Reading a nanobody interface with a membrane lipoprotein

The target is a membrane lipoprotein, or possibly one domain of it, and the binder is a 116-residue nanobody.

Target sequence: MQANDFVKKHILEHLIGLGLEHHTAIACADKGVEFYNRQVANARDPFKEACDYAGNIAMQRNAKFKYKSPTSKRQARQKRPQEAFKF

Starting nanobody: QVQLVESGGGLVRTGGSLRLSCAASGSTLIGSPVKWYRQAPGLQREWIATILLEGGTNYASSVEGRFTGSRENEETVYLYLNNLEPEDTAVYYCEVINLDTLRAYWGQGTQVTVSS

A model of the two together, with the target as the first chain:
């Protein structure tokens, strides 16, 4: 639960930061969390991939929305959603 | 309840500048991204800028290079409007999003009118 909330908040901030309406951003971030939780071990950049998945859904729902991928994050333990991933 | 008050709007001539502010009462803006929108009469609200948690900013292409957002303190952010054009005439709003509760709060807006 805490790990999902953490991932959701970061996807949500990214989408909101690019101008997406906040209700739509919440819905897309939920889809991004679902994607994040289904990723295989050793995904190269699991947060970026989940964010891009959410962003692509956002572009499908809003043709005016211009999605940009986040820059690669410096890794602390980003590939594990357990309590060990922290900011 | 968080209340937001936009201020700093007014009447300016083409090429002029204004500084808008978004001030929170009853809460802090720490931990919340702050978005700026504008709405011209008869048009849909247009996103123009976001001030991120880490101090970064994103802008819509229509205002990039002319508008600058910044955080002043824990309760206030600014939007600097430079090289204003008549097409910038609108009511300007800030929106604060609490990333923990997922609630969004809006101000009442401040009118910007740019004359030729």
């Amino acid at each position: 639960m805490q790990a999902n909330d953490f991932v959701k908040k970061h996807i949500l901030e990214h989408l909101i930061g690019l101008g997406l309406e906040h209700h739509t951003a919440i819905a897309c971030a939920d889809k991004g969390v679902e994607f994040y939780n289904r990723q295989v071990a050793n995904a190269r950049d699991p947060f970026k991939e989940a964010c891009d998945y959410a962003g692509n859904i956002a572009m499908q729902r809003n043709a005016k929305f211009k999605y940009k991928s986040p820059t690669s994050k410096r890794q602390a333990r980003q590939k594990r959603p357990q309590e060990a991933f922290k900011f | 309840q968080v209340q937001l008050v936009e201020s700093g709007g007014g009447l300016v001539r083409t090429g002029g500048s204004l500084r808008l502010s978004c001030a929170a009462s009853g809460s802090t803006l720490i931990g919340s991204p702050v978005k700026w929108y504008r709405q011209a009469p008869g048009l849909q609200r247009e996103w123009i800028a976001t001030i991120l948690l880490e101090g970064g900013t994103n802008y819509a292409s229509s205002v990039e290079g002319r508008f600058t957002g910044s955080r002043e303190n824990e309760e206030t952010v600014y939007l600097y409007l430079n090289n204003l054009e008549p097409e910038d005439t609108a009511v300007y709003y800030c929106e604060v999003i609490n990333l923990d509760t997922l609630r969004a709060y809006w101000g009442q807006g401040t009118q910007v009118t740019v004359s030729s």

Numbering runs sequentially along each chain, without an antibody scheme. The site centers on a target helix bearing K9, L12, E13, I16, G17 and L18, followed by a loop at G19 to E21 and a helix bearing H22 and I26. The nanobody meets it with all three binding loops, CDR1 to CDR3, and framework residue W47. Every structure here, and every verdict on whether binding rises, falls or holds, comes from computation rather than measurement.

Problem: What follows from two CDR2 replacements, L to I at position 52 and L to K at position 53?

Solution: Predicted binding is reduced. Both leucines rest against target E13, which also hydrogen-bonds to the backbone of binder L53. The new residues only graze the target, and that bond disappears. Lysine might seem a natural partner for glutamate, but no salt bridge forms. The starting design stays.

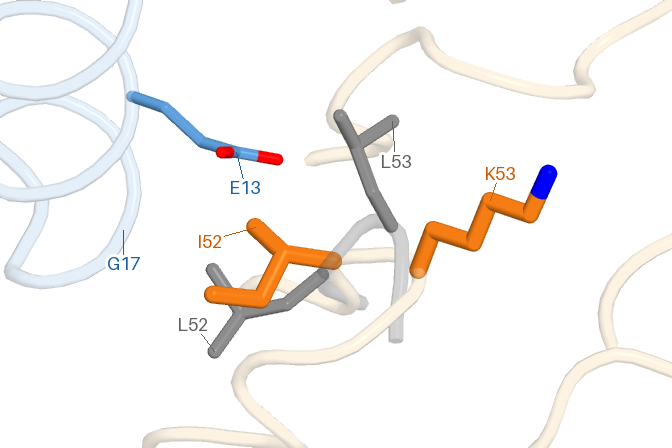
L to I at 52 and L to K at 53 near target E13 and G17, with old side chains gray, new ones orange and target residues blue. The close-ups each come from a single predicted structure, whose polar contacts are dashed; only those that persist from model to model count as bonds in the text.

Problem: How does the starting design fare with P to A at position 33, in CDR1, and L to P at position 99, in CDR3?

Solution: By the model it is far less likely to bind, with no reliable placement on the target. Binder P33 makes little contact, whereas L99 lies across target K9, L12 and E13. Proline probably sacrifices that coverage and constrains the loop, though alanine may share the blame. Neither is kept.

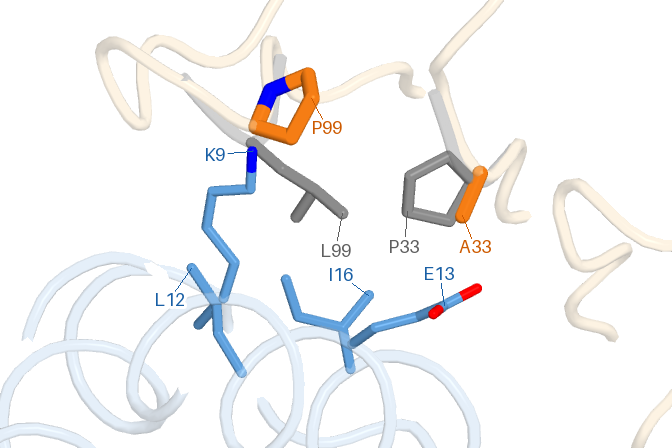
L to P at 99 and P to A at 33, laid onto the earlier pose beside target K9, L12, E13 and I16.

Problem: What about P to V at position 33 with L to F at position 102, in CDR3?

Solution: The predicted effect is positive. Valine settles against target E13 and I16, which proline only brushes. Phenylalanine trades leucine's contact with target I26 for K8 and L12, and its backbone hydrogen-bonds to H22. Binder K35 also gains a bond to the target's I16 backbone. Either replacement could help by covering more nonpolar surface, and both enter the best design so far.

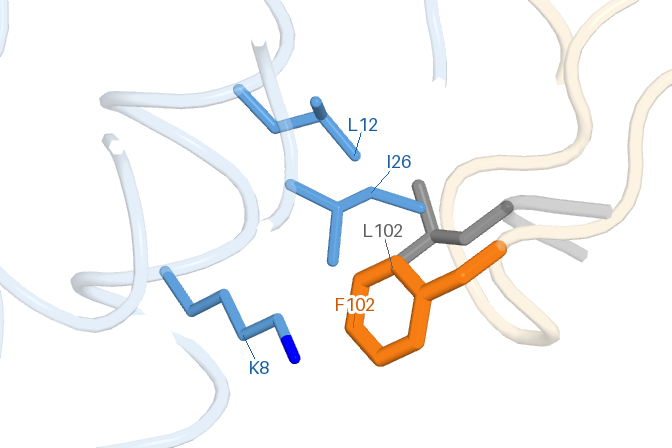
L to F at 102, with target K8, L12 and I26.

Problem: Suppose this design takes V to A at position 33 and T to N at position 57, in CDR2. What happens?

Solution: Predicted binding is greatly reduced. Alanine loses target E13 and scarcely reaches I16. The nanobody shifts, and its K35 and T50 lose hydrogen bonds to the target backbone at I16 and G17. Position 57 has no lasting contact either way, so the shortened side chain at 33 is the likelier cause. Both are dropped.

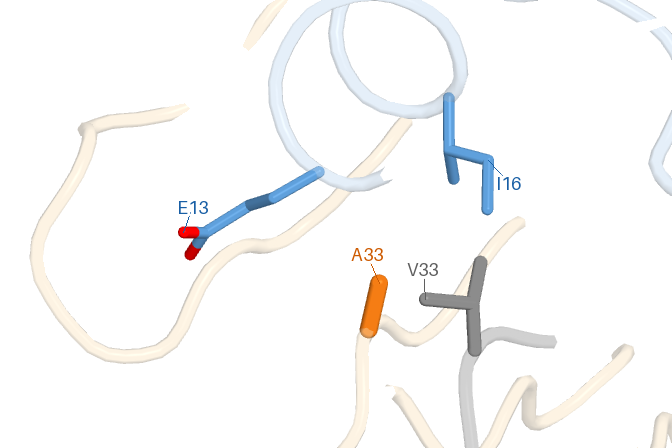
V to A at 33, with target E13 and I16.

Problem: What comes of N to S at position 98 and A to N at position 104, both in CDR3?

Solution: Predicted binding is improved. Neither residue at 98 holds a contact with the target, and asparagine at 104 leans on target H22 as alanine does. Binder F102 adds contacts with target K9 and I26, while binder D100 loses its salt bridge to K9. The loop may settle differently, but the contacts single out neither replacement. Both are carried forward.

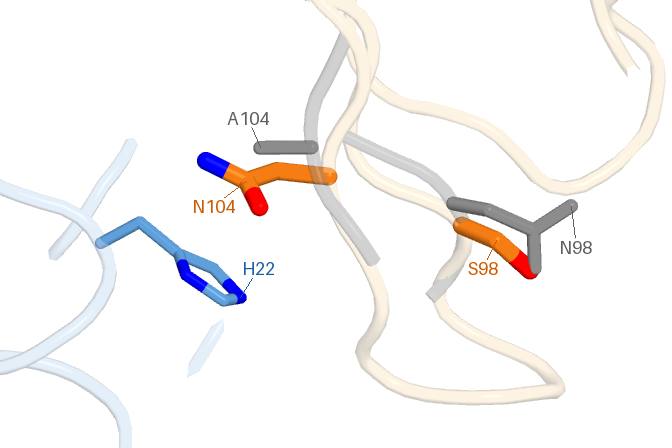
A to N at 104 and N to S at 98, with target H22.

Problem: Does it help to exchange the CDR3 side chains, with L to F at position 99 and F to L at position 102?

Solution: The exchange is computed to be strongly unfavorable. F99 adds target I16 and a backbone hydrogen bond to K9, but L102 gives up K8, K9 and I26. Binder V33 loses both its contacts, and K35 its bond to target I16. The ring at 99 may crowd CDR1 off the helix. The pair is discarded.

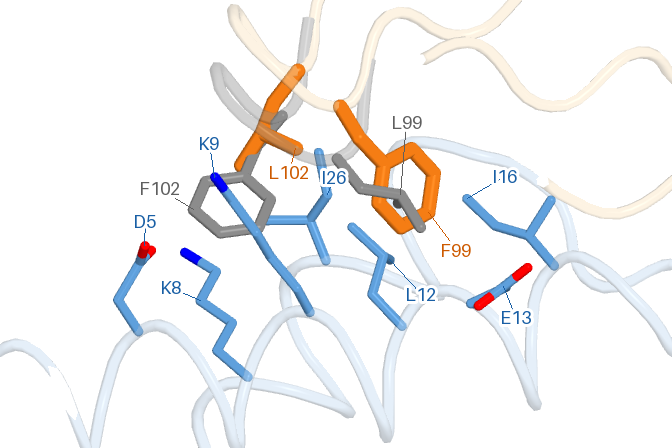
F to L at 102 and L to F at 99, with target D5, K8, K9, L12, E13, I16 and I26.

Problem: How does the best design so far respond to V to I at position 33 and L to M at position 53?

Solution: It becomes much less likely to bind, by the model. Isoleucine keeps valine's partners, while methionine moves from target E13 to K9, retaining the backbone bond to E13. Binder K35 loses target I16's backbone and G19, and binder W47 loses L18. The longer side chains may disturb the neighboring fit, so neither stays.

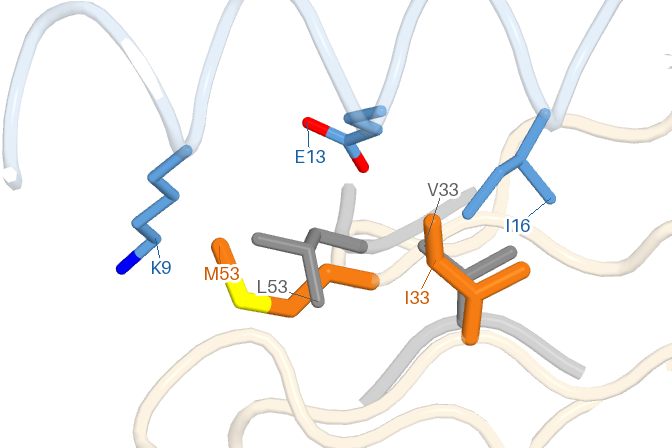
V to I at 33 and L to M at 53, with target K9, E13 and I16.

Problem: What is the effect of N to L at position 58, in CDR2, with I to F at position 97, in CDR3?

Solution: The predicted effect is strongly negative, and the model finds no convincing complex. Leucine cannot supply asparagine's side-chain hydrogen bond to the target's G17 backbone. Phenylalanine may be too large for the space isoleucine occupies by target I16 and H22. Either could be responsible, and both are dropped.

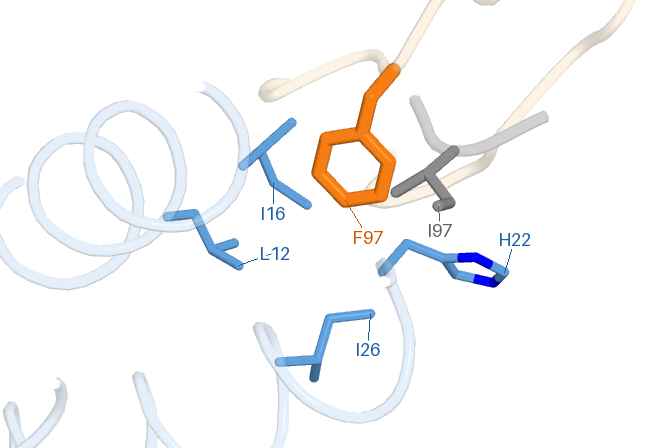
I to F at 97, with target L12, I16, H22 and I26.

Problem: What if L to H at position 99 accompanies F to L at position 102?

Solution: Predicted binding is sharply reduced, again without a dependable pose. Histidine puts a polar ring where leucine meets target K9, L12 and E13, while position 102 loses its broad aromatic face. With proline and phenylalanine also faring badly at 99, leucine's shape seems to matter. Nothing is carried forward.

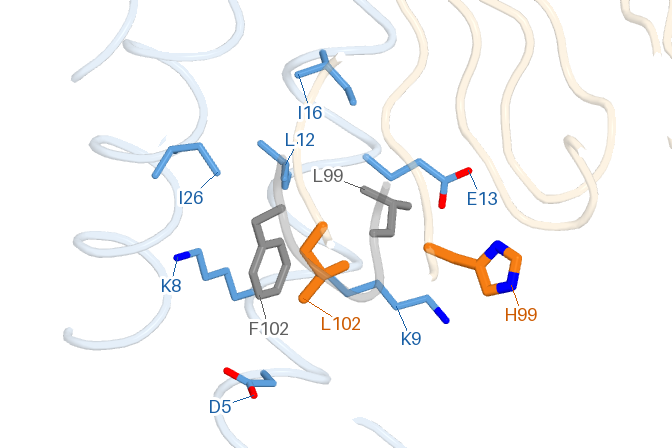
F to L at 102 and L to H at 99, laid onto the earlier pose beside target D5, K8, K9, L12, E13, I16 and I26.

Problem: And if F to L at position 102 comes with L to I at position 53?

Solution: Predicted binding is essentially unchanged. Isoleucine preserves both interactions with target E13. L102 retains only its backbone bond to target H22. Binder D100 regains its salt bridge to K9, while T50 loses a bond to I16. Since leucine at 102 is tolerated here, position 99 probably drives the two earlier losses that include it. The best design so far stands.

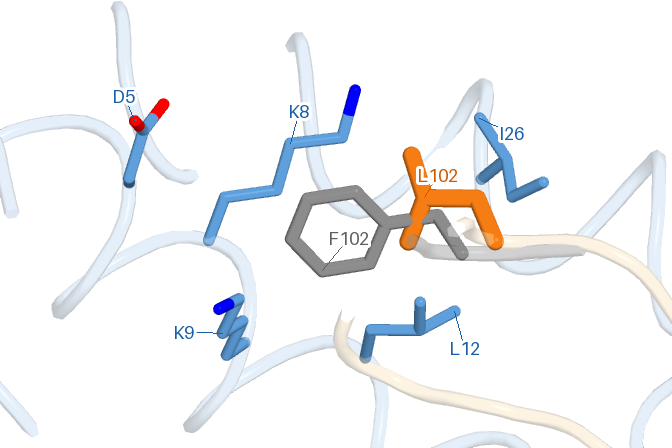
F to L at 102, with target D5, K8, K9, L12 and I26.

Problem: What results from L to Y at position 53 and F to D at position 102?

Solution: The pair is computed to be very unfavorable, leaving the binding arrangement uncertain. Target K8 and K9 might seem to invite aspartate, but phenylalanine also covers L12 and I26, where burying a charge would be costly. Tyrosine may separately be too bulky beside target E13. Neither is retained.

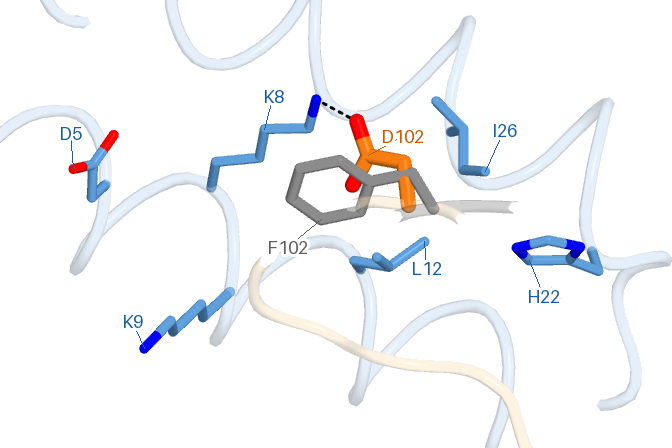
F to D at 102, with target D5, K8, K9, L12, H22 and I26.

Problem: What happens with two smaller side chains, L to V at position 53 and I to V at position 97?

Solution: By the model, this design is more likely to bind. V53 keeps the contact and backbone bond with target E13, and V97 still meets I16 and H22. These unchanged contacts do not explain the gain, though compact side chains may fit with less strain. Both join the best design so far.

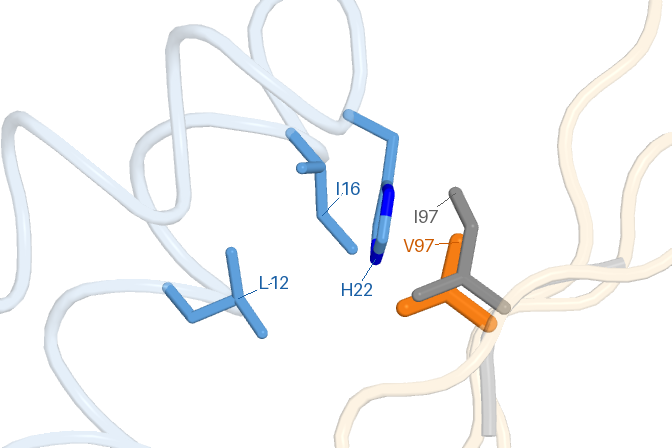
I to V at 97, with target L12, I16 and H22.

Problem: How do F to N at position 102 and R to S at position 103, both in CDR3, affect this design?

Solution: They have a negative predicted effect. Binder F102 now spans target D5, K8, K9, L12 and I26, whereas asparagine makes only faint contact and loses the backbone bond to H22. Position 103 merely skims H22 in either form. Binder D100's salt bridge returns, apparently without offsetting the lost nonpolar contact. The pair is dropped.

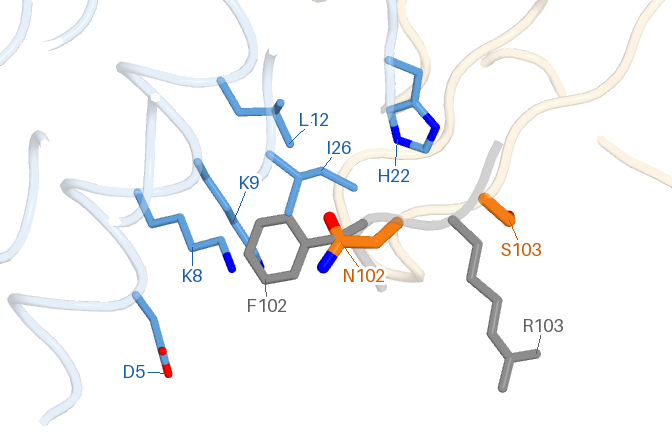
F to N at 102 and R to S at 103, with target D5, K8, K9, L12, H22 and I26.

Problem: What does CDR2 make of L to G at position 52 and V to I at position 53?

Solution: Predicted binding is reduced. Glycine removes leucine's contact with target E13. Isoleucine still touches E13 but lacks the backbone bond, and binder V33 loses E13 too. Isoleucine keeps that bond in an earlier design, so glycine loosening the loop is the likelier explanation. Neither is kept.

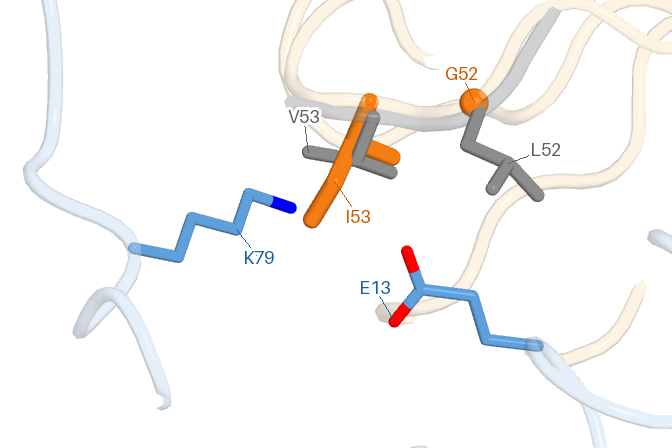
V to I at 53 and L to G at 52, with the old binder laid onto the new pose near target E13 and K79.

Problem: What follows when CDR2 grows, through L to F at position 52 and N to Q at position 58?

Solution: The result is computed to be unfavorable. Phenylalanine keeps target E13 and adds G17 and R77. Glutamine, one carbon longer than asparagine, loses the hydrogen bond to target G17 and only brushes G17, L18 and K68. That bond may be worth more than the added contact. The best design so far remains.

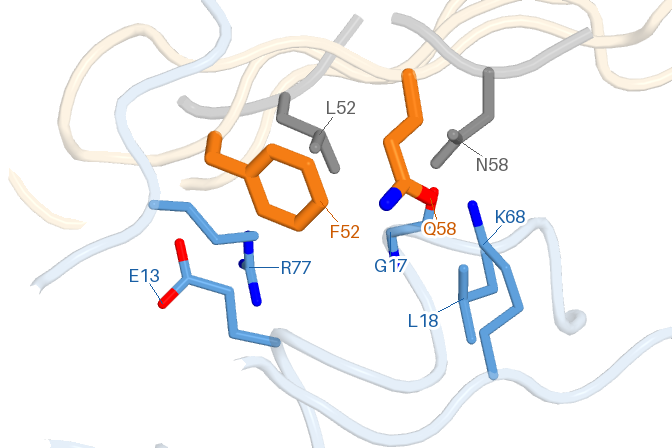
L to F at 52 and N to Q at 58, with target E13, G17, L18, K68 and R77.

Problem: How do F to Y at position 102 and N to T at position 104 fare?

Solution: The design is less likely to bind, by the model. Tyrosine keeps target K8, K9, L12 and the H22 bond but loses D5 and I26, while threonine still meets H22. Binder V97 loses H22 and L99 loses K9, although D100 regains its salt bridge. Either replacement may unsettle CDR3, and both are discarded.

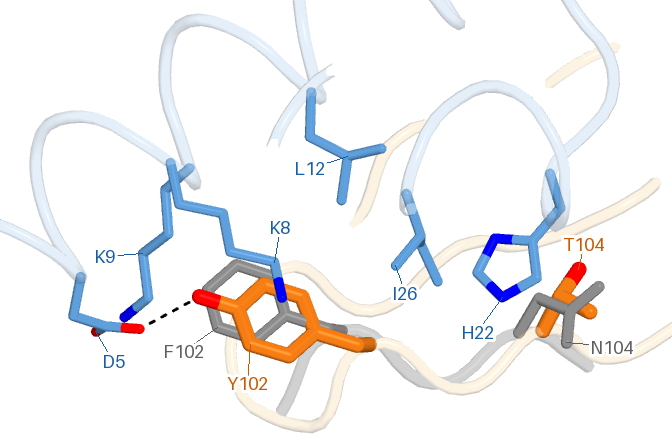
F to Y at 102 and N to T at 104, with target D5, K8, K9, L12, H22 and I26.

Problem: What is the outcome of T to V at position 50, in CDR2, with F to W at position 102?

Solution: Predicted binding is reduced. Tryptophan keeps all of phenylalanine's contacts, and binder D100's salt bridge reappears. Valine resembles threonine but has no hydroxyl to bond with the target's G17 backbone. Binder K35 also loses its bond to I16, W47 loses L18, and N58 sits less closely against G17. This points toward position 50 without isolating it. Neither replacement stays.

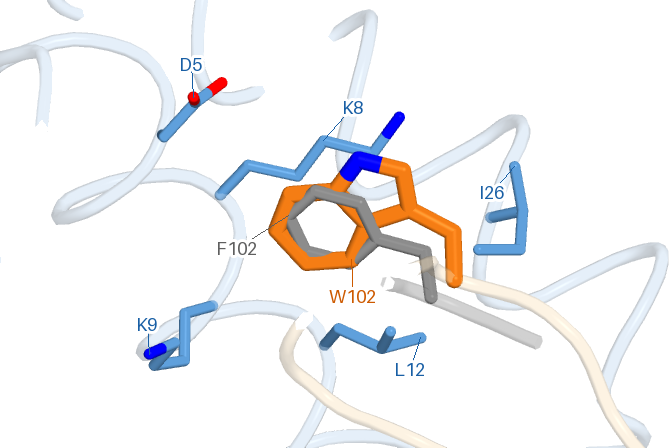
F to W at 102, with target D5, K8, K9, L12 and I26.

The best design overall carries V33, V53, V97, S98, F102 and N104. Its predicted binding is greatly improved over the start, and its interface is modelled with confidence.

Final nanobody: QVQLVESGGGLVRTGGSLRLSCAASGSTLIGSVVKWYRQAPGLQREWIATILVEGGTNYASSVEGRFTGSRENEETVYLYLNNLEPEDTAVYYCEVVSLDTFRNYWGQGTQVTVSS

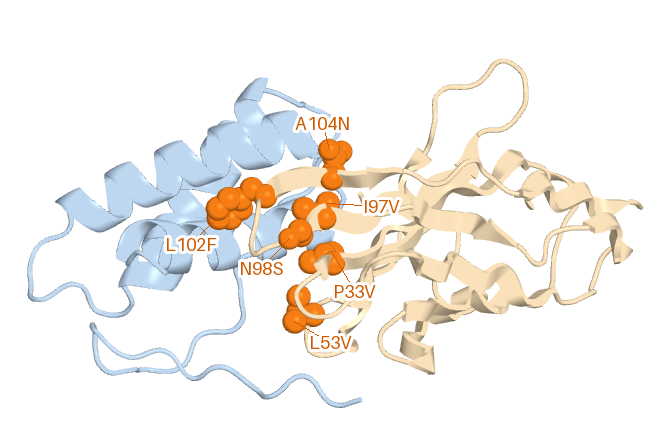
The whole final complex, with the target pale blue, the binder pale orange and side chains that differ from the start as orange spheres.

What does this target want? The predictions favor modest nonpolar side chains along its helix: binder V33 against target E13 and I16, L52 and V53 against E13, V97 against I16 and H22, and L99 across K9, L12 and E13. Phenylalanine at binder position 102 covers the patch from target D5 to I26, although leucine can be tolerated. Binder N104 lies beside H22, with S98 carried along without a lasting contact.

Where the helix ends, the predictions favor polar groups that reach the target backbone. Binder K35 bonds to I16 and L20, while T50 and N58 bond to G17, and W47 covers neighboring L18 and G19.

They disfavor designs that replace binder L99 or L52, shrink position 33 to alanine, put a ring at 53 or 97, place a small polar or charged residue at 102, or remove the bonds to target G17. Binder D100's salt bridge to target K9 appears dispensable. Because every replacement is tested in a pair, these preferences for individual positions remain inferences.